Target, an ArsR family regulatory protein from Maritimibacter: MTAPDNRTLDLFEALGHPLRLRMVEMMAAVDDLACTTLEAELPIAKSTISYHVKILSQAGLIDVRRDGRWFNYRLRRDVLKDQLTDFAASLDQPRAASDARYSPAGAAGKRAG

Starting binder, a 71-residue minibinder: MSERERRSRRLYYAIVRAALLAVILDDEELLRELARRYRRAARRQGVPPDIREAADSILESAAEYLRRRNR

In silico complex, binder last:
């Protein structure tokens, strides 16, 4: 028992981008979300959608199911709920050290992306 | 700005994001639990009244929104 809960940090990082949050919201509204629905609703390139889907999948927040050449996405509601429950439990700990975890904000030279 | 104030603001942003995700999950119980634990933590940590009231307002609005959707 050494490091703080990395899954909580991964959750907020994965959902810190407005586009990924919007994608999760769309996936939550249905049982399975067709990849073509994301492409139709979001004003961005397919490759950009794929990039963000990969981030959500690597964070364990969605399942990606292949059906031939097409993909369907399903929000892992159990994972998201478990991570939020862990966050809620952390509020009772005297040492909510997850907020003390430091990210160097001194790098003002963010890349334009 | 004091460490207490800085910590209170970090907690505020975290609880707001958690509340939004609970709404996305359509999970009233999770939202109520988040609100209960936040209020307890905010009292323990001495969160400034303006920040606490803002968080409470958002949590109450989220809860009311879900309650009305699920009728």
């Amino acid at each position: 028992m050494t490091a703080p809960d990395n899954r909580t940090l991964d959750l907020f990082e994965a959902l810190g981008h407005p586009l990924r949050l919007r994608m999760v919201e769309m996936m939550a509204a249905v049982d399975d979300l067709a990849c073509t629905t994301l492409e139709a609703e979001l004003p961005i390139a397919k490759s950009t959608i794929s990039y963000h889907v990969k981030i959500l999948s690597q964070a364990g927040l969605i399942d990606v199911r292949r059906d031939g050449r097409w993909f369907n996405y399903r929000l892992r509601r159990d994972v998201l709920k478990d991570q939020l429950t862990d966050f809620a439990a952390s509020l009772d700990q005297p040492r909510a050290a997850s907020d003390a975890r430091y990210s160097p904000a001194g790098a003002a030279g963010k890349r334009a992306g | 700005m004091s460490e207490r104030e800085r910590r209170s603001r970090r907690l505020y942003y975290a609880i707001v994001r958690a509340a939004l995700l609970a709404v996305i999950l359509d999970d009233e119980e999770l939202l109520r639990e988040l609100a209960r634990r936040y209020r307890r933590a905010a009292r323990r940590q001495g969160v400034p009244p303006d920040i606490r009231e803002a968080a409470d307002s958002i949590l109450e609005s989220a809860a009311e929104y879900l309650r009305r959707r699920n009728r």

The site was largely helical. The binder's first helix laid Ala14, Arg17, Ala18, Leu21, Ile24 and Leu25 across target side chains that included Phe12, Leu15, Leu80, Leu84 and Phe87. In the following loop, its Asp27 paired with target Lys81, and its second helix ran along the target from Leu84 to Asp92.

All structures and binding outcomes here came from computation, and none was measured. Substitutions always refer to the binder, and each variant was built on and compared with the best design so far.

## Variant 1: Leu25Val + Arg37Tyr

This variant's predicted affinity was far lower than the starting design's. Binder Leu25 had rested against target Arg77, Leu80 and Lys81, while Arg37 had lain along target Ala88 and Leu91 and formed a salt bridge with Asp92. Valine has less reach and tyrosine lacks the charge, but no reliable bound structure emerged to show which mattered.

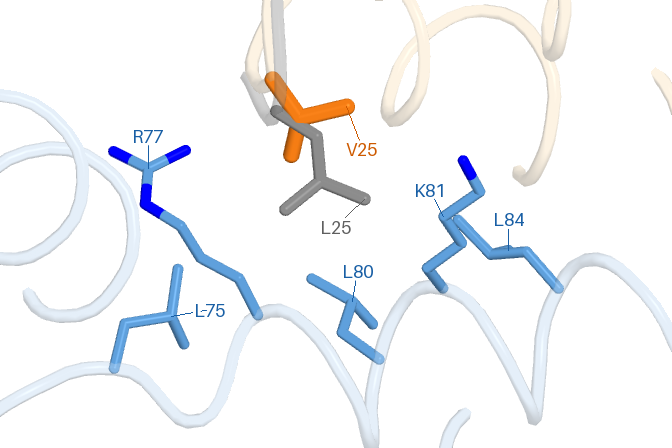
Leu25Val, overlaid on the earlier design's pose near target Arg77, Leu80 and Lys81, with the old side chain gray, the new one orange and target residues blue. Dashes in these pictures mark polar contacts in a single prediction; the description keeps to bonds found in a majority of the models.

## Variant 2: Arg10Glu + Asp27Val

With these substitutions, predicted binding was essentially untouched. Position 10 made no stable contact with either charge. Val27 replaced the salt bridge to target Lys81 with packing against that lysine, and binder Leu30 picked up target Thr85. The salt bridge therefore seemed dispensable, at least in this combination.

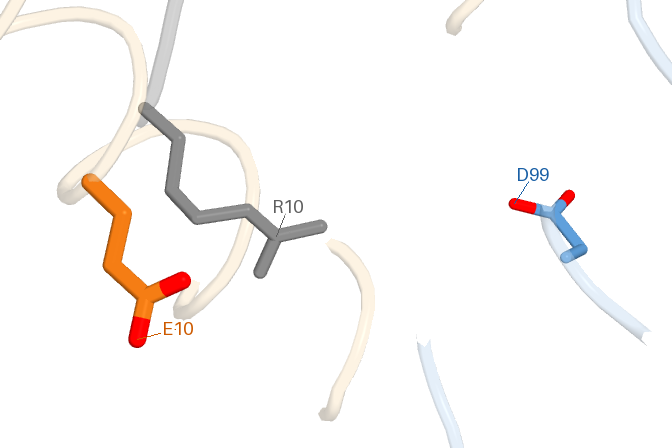
Arg10Glu, shown with target Asp99.

## Variant 3: Leu25Phe

With Leu25Phe present, the binder's modelled hold loosened greatly. The ring kept leucine's partners and also reached target Leu75 and Leu84, while binder Ala14 and Arg17 made new contacts with target Phe12. More contact did not mean a better fit: the rigid ring may have been too bulky to settle where leucine had.

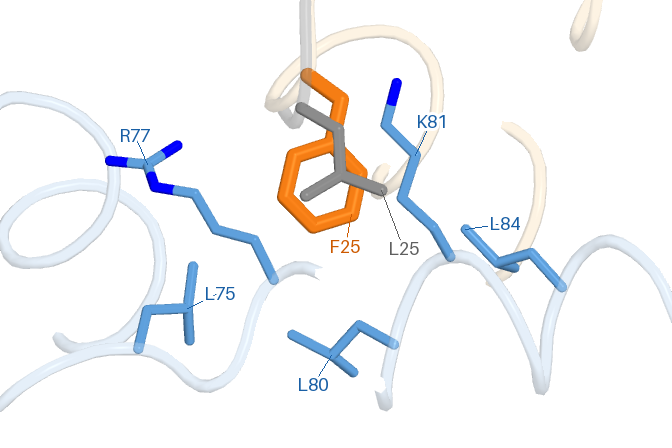
Leu25Phe among target Leu75, Arg77, Leu80, Lys81 and Leu84.

## Variant 4: Arg10Met + Glu33Leu

Applied to the starting design, this pair was predicted to favor binding, and it became the best design so far. Glu33, on the second helix, had made no lasting contact, whereas Leu33 packed against target Ala88, whose methyl group suits a nonpolar neighbor. Binder Arg17 also gained a hydrogen bond to the backbone of target Leu15 and contact with target Leu21. Met10, like the arginine before it, found no regular partner. Leu33 offered the more visible explanation, but neither substitution was tested alone.

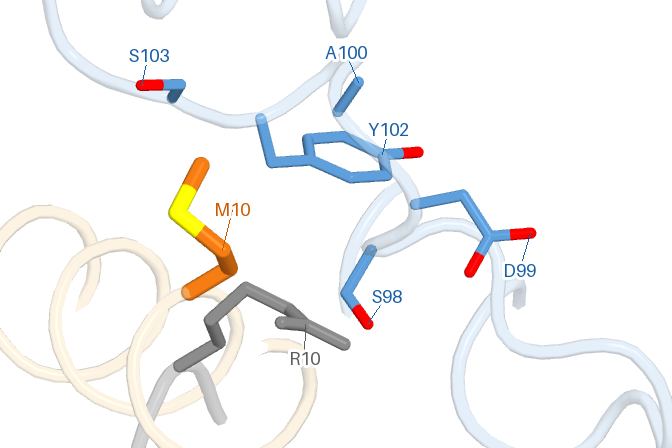
Arg10Met, shown with target Ser98, Asp99, Ala100, Tyr102 and Ser103.

## Variant 5: Arg37Ser

The computed affinity was about the same as that of the best design so far. Serine gave up the salt bridge to target Asp92 but hydrogen-bonded to that residue and to the backbone of Ala88, while still touching Ala88 and Leu91. Binder Arg17 lost contact with target Leu21. A small hydroxyl-bearing side chain could apparently stand in for the long charged one.

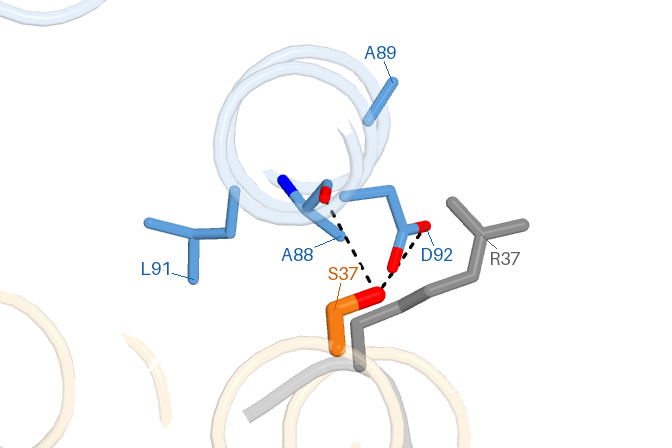
Arg37Ser beside target Ala88, Leu91 and Asp92.

## Variant 6: Arg37Ile + Arg40Ile

These substitutions were predicted to compromise binding severely. Both arginines had formed salt bridges with target Asp92, and the variant could not be placed on the target with confidence. Since Arg37Ser had been tolerated, the likely trouble was removing both polar partners of the aspartate, or setting branched hydrocarbon beside its charge.

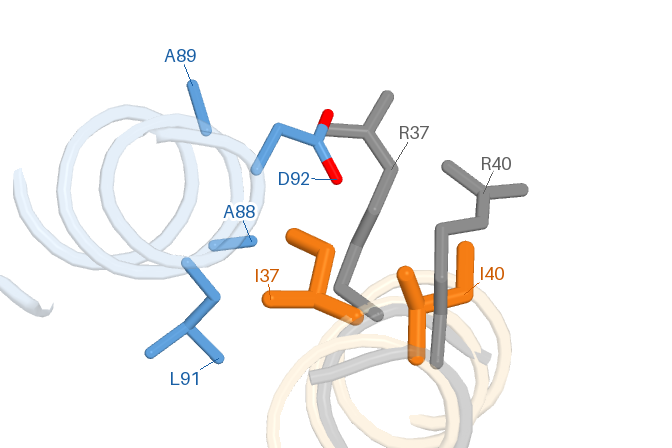
Arg37Ile + Arg40Ile, overlaid on the earlier design's pose near target Ala88, Leu91 and Asp92.

## Variant 7: Arg44Asn

With Arg44Asn, the binder's grip was expected to stay much as it was. Arg44, late in the second helix, had hydrogen-bonded to the backbone of target Leu91. The shorter asparagine made no persistent contact, and binder Arg17 again let go of target Leu21. The peripheral hydrogen bond seemed to contribute little, perhaps because water could replace it.

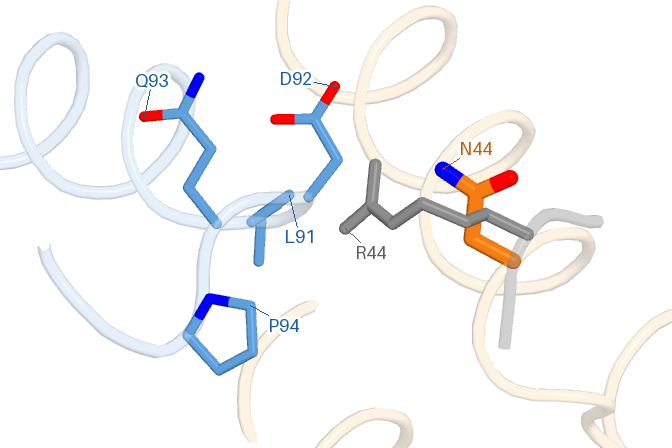
Arg44Asn near target Leu91, Asp92, Gln93 and Pro94.

## Variant 8: Ile24Asn + Leu25Val

In the prediction, this pair strongly disfavored binding. Ile24 had packed against target Glu25, but the polar Asn24 only grazed that region. Val25 kept target Leu80 and Lys81 but lost Arg77. Binder Arg17 and Leu20 both lost target Leu21, and new contacts from Arg17 to target Gly16 and Asp27 to target Lys81 evidently did not compensate. Thinner packing at the end of the first helix was a plausible cause, though the two effects could not be separated.

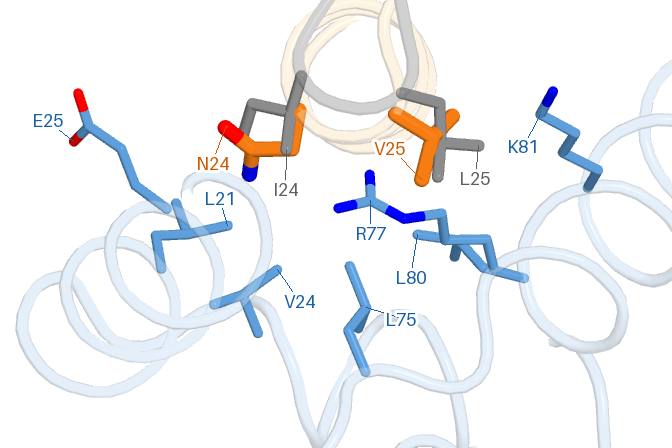
Ile24Asn + Leu25Val, shown with target Leu21, Val24, Glu25, Arg77, Leu80 and Lys81.

## Variant 9: Arg17Ala + Leu21Val

Modelled affinity fell far below that of the best design so far. Ala17 still touched target Phe12 but lost target Leu21 and the hydrogen bond to Leu15. Val21 kept target Leu80 and Leu84 but no longer reached Leu15. Although binder Ile24 gained target Val24, shortening two side chains a helical turn apart probably left the nonpolar center underfilled.

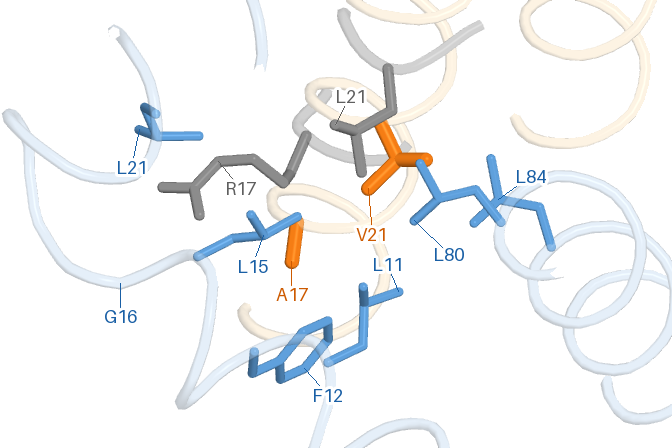
Arg17Ala + Leu21Val facing target Phe12, Leu15, Leu21, Leu80 and Leu84.

## Variant 10: Leu25Ile + Arg37Ala

Binding would probably be impaired by this pair, according to the prediction. Ile25 retained only target Arg77, losing Leu80 and Lys81. Isoleucine matches leucine in size but branches nearer the backbone, which suggested that shape mattered here. Ala37 still touched target Ala88 and Leu91 but, unlike serine, offered Asp92 no hydrogen bond. Either loss could have contributed.

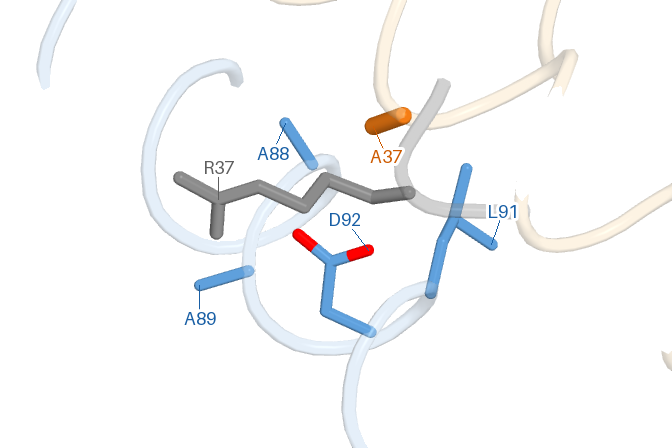
Arg37Ala beside target Ala88, Leu91 and Asp92.

## Variant 11: Gln45Met

With Gln45Met in place, the computed hold stayed about level. Neither residue engaged the target consistently from this end of the second helix, so the added nonpolar surface presumably had nothing to bury against. Binder Arg17 lost its hydrogen bond to target Leu15 without evident cost.

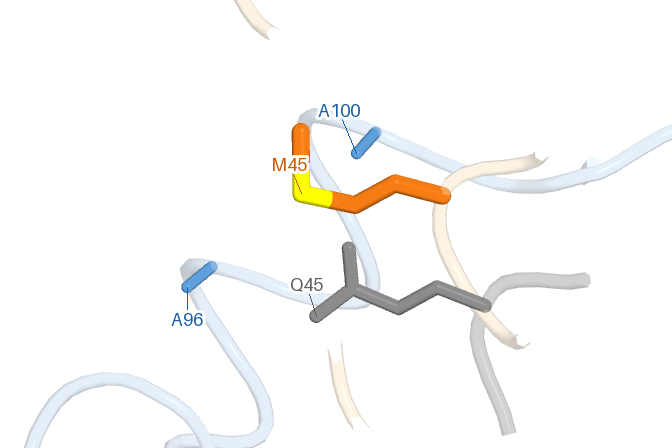
Gln45Met, shown with target Ala96 and Ala100.

## Variant 12: Ala14Lys

Ala14Lys was predicted to favor binding, and it joined Met10 and Leu33 in the new best design so far. Like alanine, lysine packed against target Phe12 and Phe87, while binder Arg17 lost its hydrogen bond to target Leu15. With no new partner, the contacts did not explain the gain. Possibly lysine's flexible methylene chain covered the rings more fully while its charged tip stayed in water.

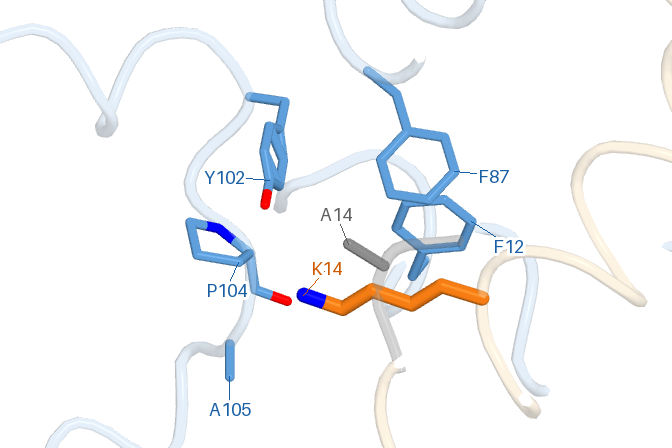
Ala14Lys beside target Phe12 and Phe87, with Tyr102, Pro104 and Ala105 also drawn.

## Variant 13: Ala18Pro

The expected affinity was far lower, and no dependable complex was obtained. Ala18 had sat against target Phe87 from the middle of the first helix. Proline cannot donate a helical backbone hydrogen bond and crowds the preceding turn, so it probably distorted the helix carrying much of the interface.

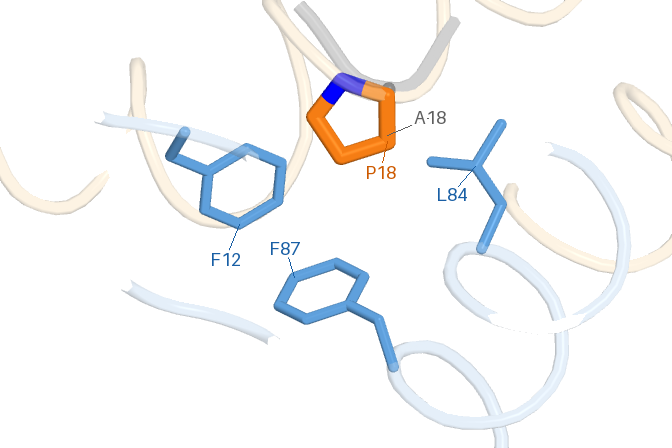
Ala18Pro, shown with target Phe12, Leu84 and Phe87.

## Variant 14: Tyr12Ala

This substitution left modelled binding practically unchanged. Binder position 12 had no sustained contact with the target as either tyrosine or alanine. Removing a large ring likely cost little because it lay outside the interface and alanine suits a helix.

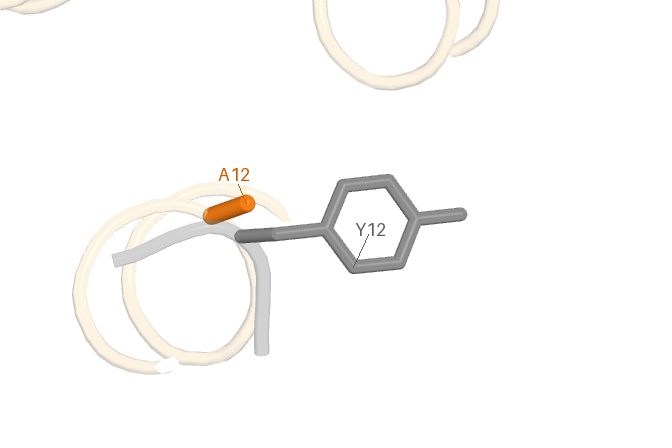
Tyr12Ala, with no target residue close enough to be drawn.

## Variant 15: Lys14Val

With valine replacing Lys14, the predicted hold loosened. Val14 still touched target Phe12 and Phe87, and binder Ala18 gained Phe12, so no lost contact accounted for the drop. Valine is short, branched and less comfortable in a helix. Lysine's advantage over both alanine and valine hinted that length and flexibility, or perhaps charge, counted here.

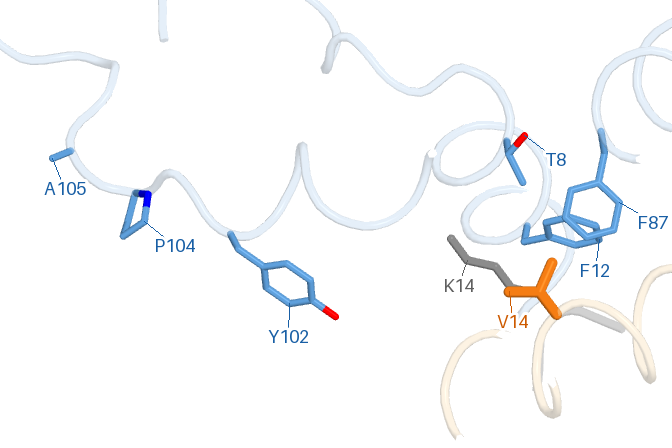
Lys14Val beside target Phe12 and Phe87, with Thr8 and Tyr102 also drawn.

## Variant 16: Leu34Ile

Applied to the best design so far, Leu34Ile was roughly neutral for computed binding. Leu34 had packed against target Phe87 and Ala88, whereas isoleucine merely brushed Ala88. Binder Ile15 now contacted Phe87, possibly making up the loss, and binder Arg7 came near the like charge of target Arg95.

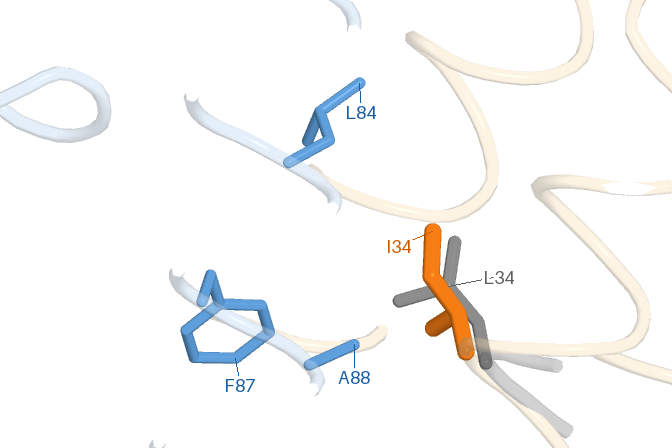
Leu34Ile near target Leu84, Phe87 and Ala88.

## Variant 17: Leu21Phe

This variant's predicted affinity was much lower. Binder Leu21 had nestled among target Leu11, Leu15, Leu80 and Leu84. Phenylalanine kept these partners and added target Phe12 and Leu21, but probably overfilled the space. Together with the earlier valine-containing variant, this suggested a pocket sized for leucine.

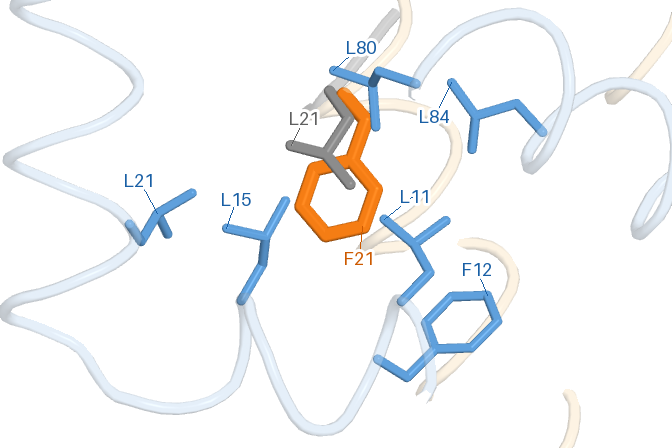
Leu21Phe among target Leu11, Phe12, Leu15, Leu21, Leu80 and Leu84.

## The resulting design

The best design overall was variant 12, carrying Arg10Met + Ala14Lys + Glu33Leu. Its predicted binding was far better than the starting design's, and its interface was modelled with confidence.

Final sequence: MSERERRSRMLYYKIVRAALLAVILDDEELLRLLARRYRRAARRQGVPPDIREAADSILESAAEYLRRRNR

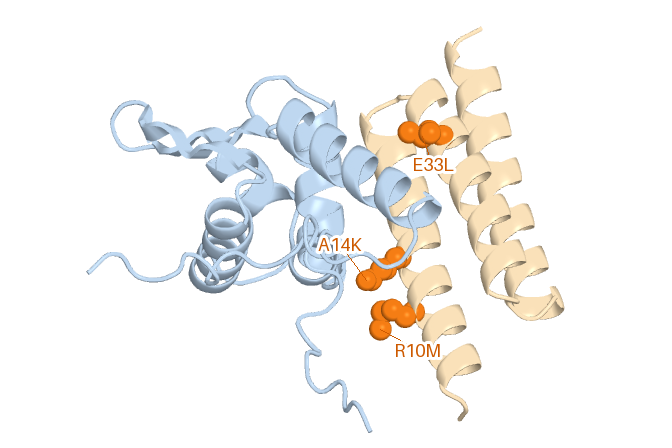
The whole final complex, with the target pale blue, the binder pale orange and the side chains that differ from the start as orange spheres.

On the binder's first helix, the predictions favored leucine at position 21, among the target's leucines, and at position 25, against target Arg77, Leu80 and Lys81. Phenylalanine was heavily penalized at each, and valine or isoleucine there appeared only in poorer combinations. Beside target Phe12 and Phe87, they favored lysine at position 14 and alanine over proline at 18. Arg17 and Ile24 seemed worth keeping, although neither was changed alone.

On the second helix, they favored Leu33 against target Ala88, a preference seen only together with Met10, and polar partners for target Asp92: arginine or serine at position 37, alongside Arg40. Positions 12, 27, 34, 44 and 45 tolerated the substitutions tried. The changes to avoid, by these predictions, were aromatic bulk or shorter reach at the two central leucines, proline within the first helix, and an entirely nonpolar face opposite target Asp92.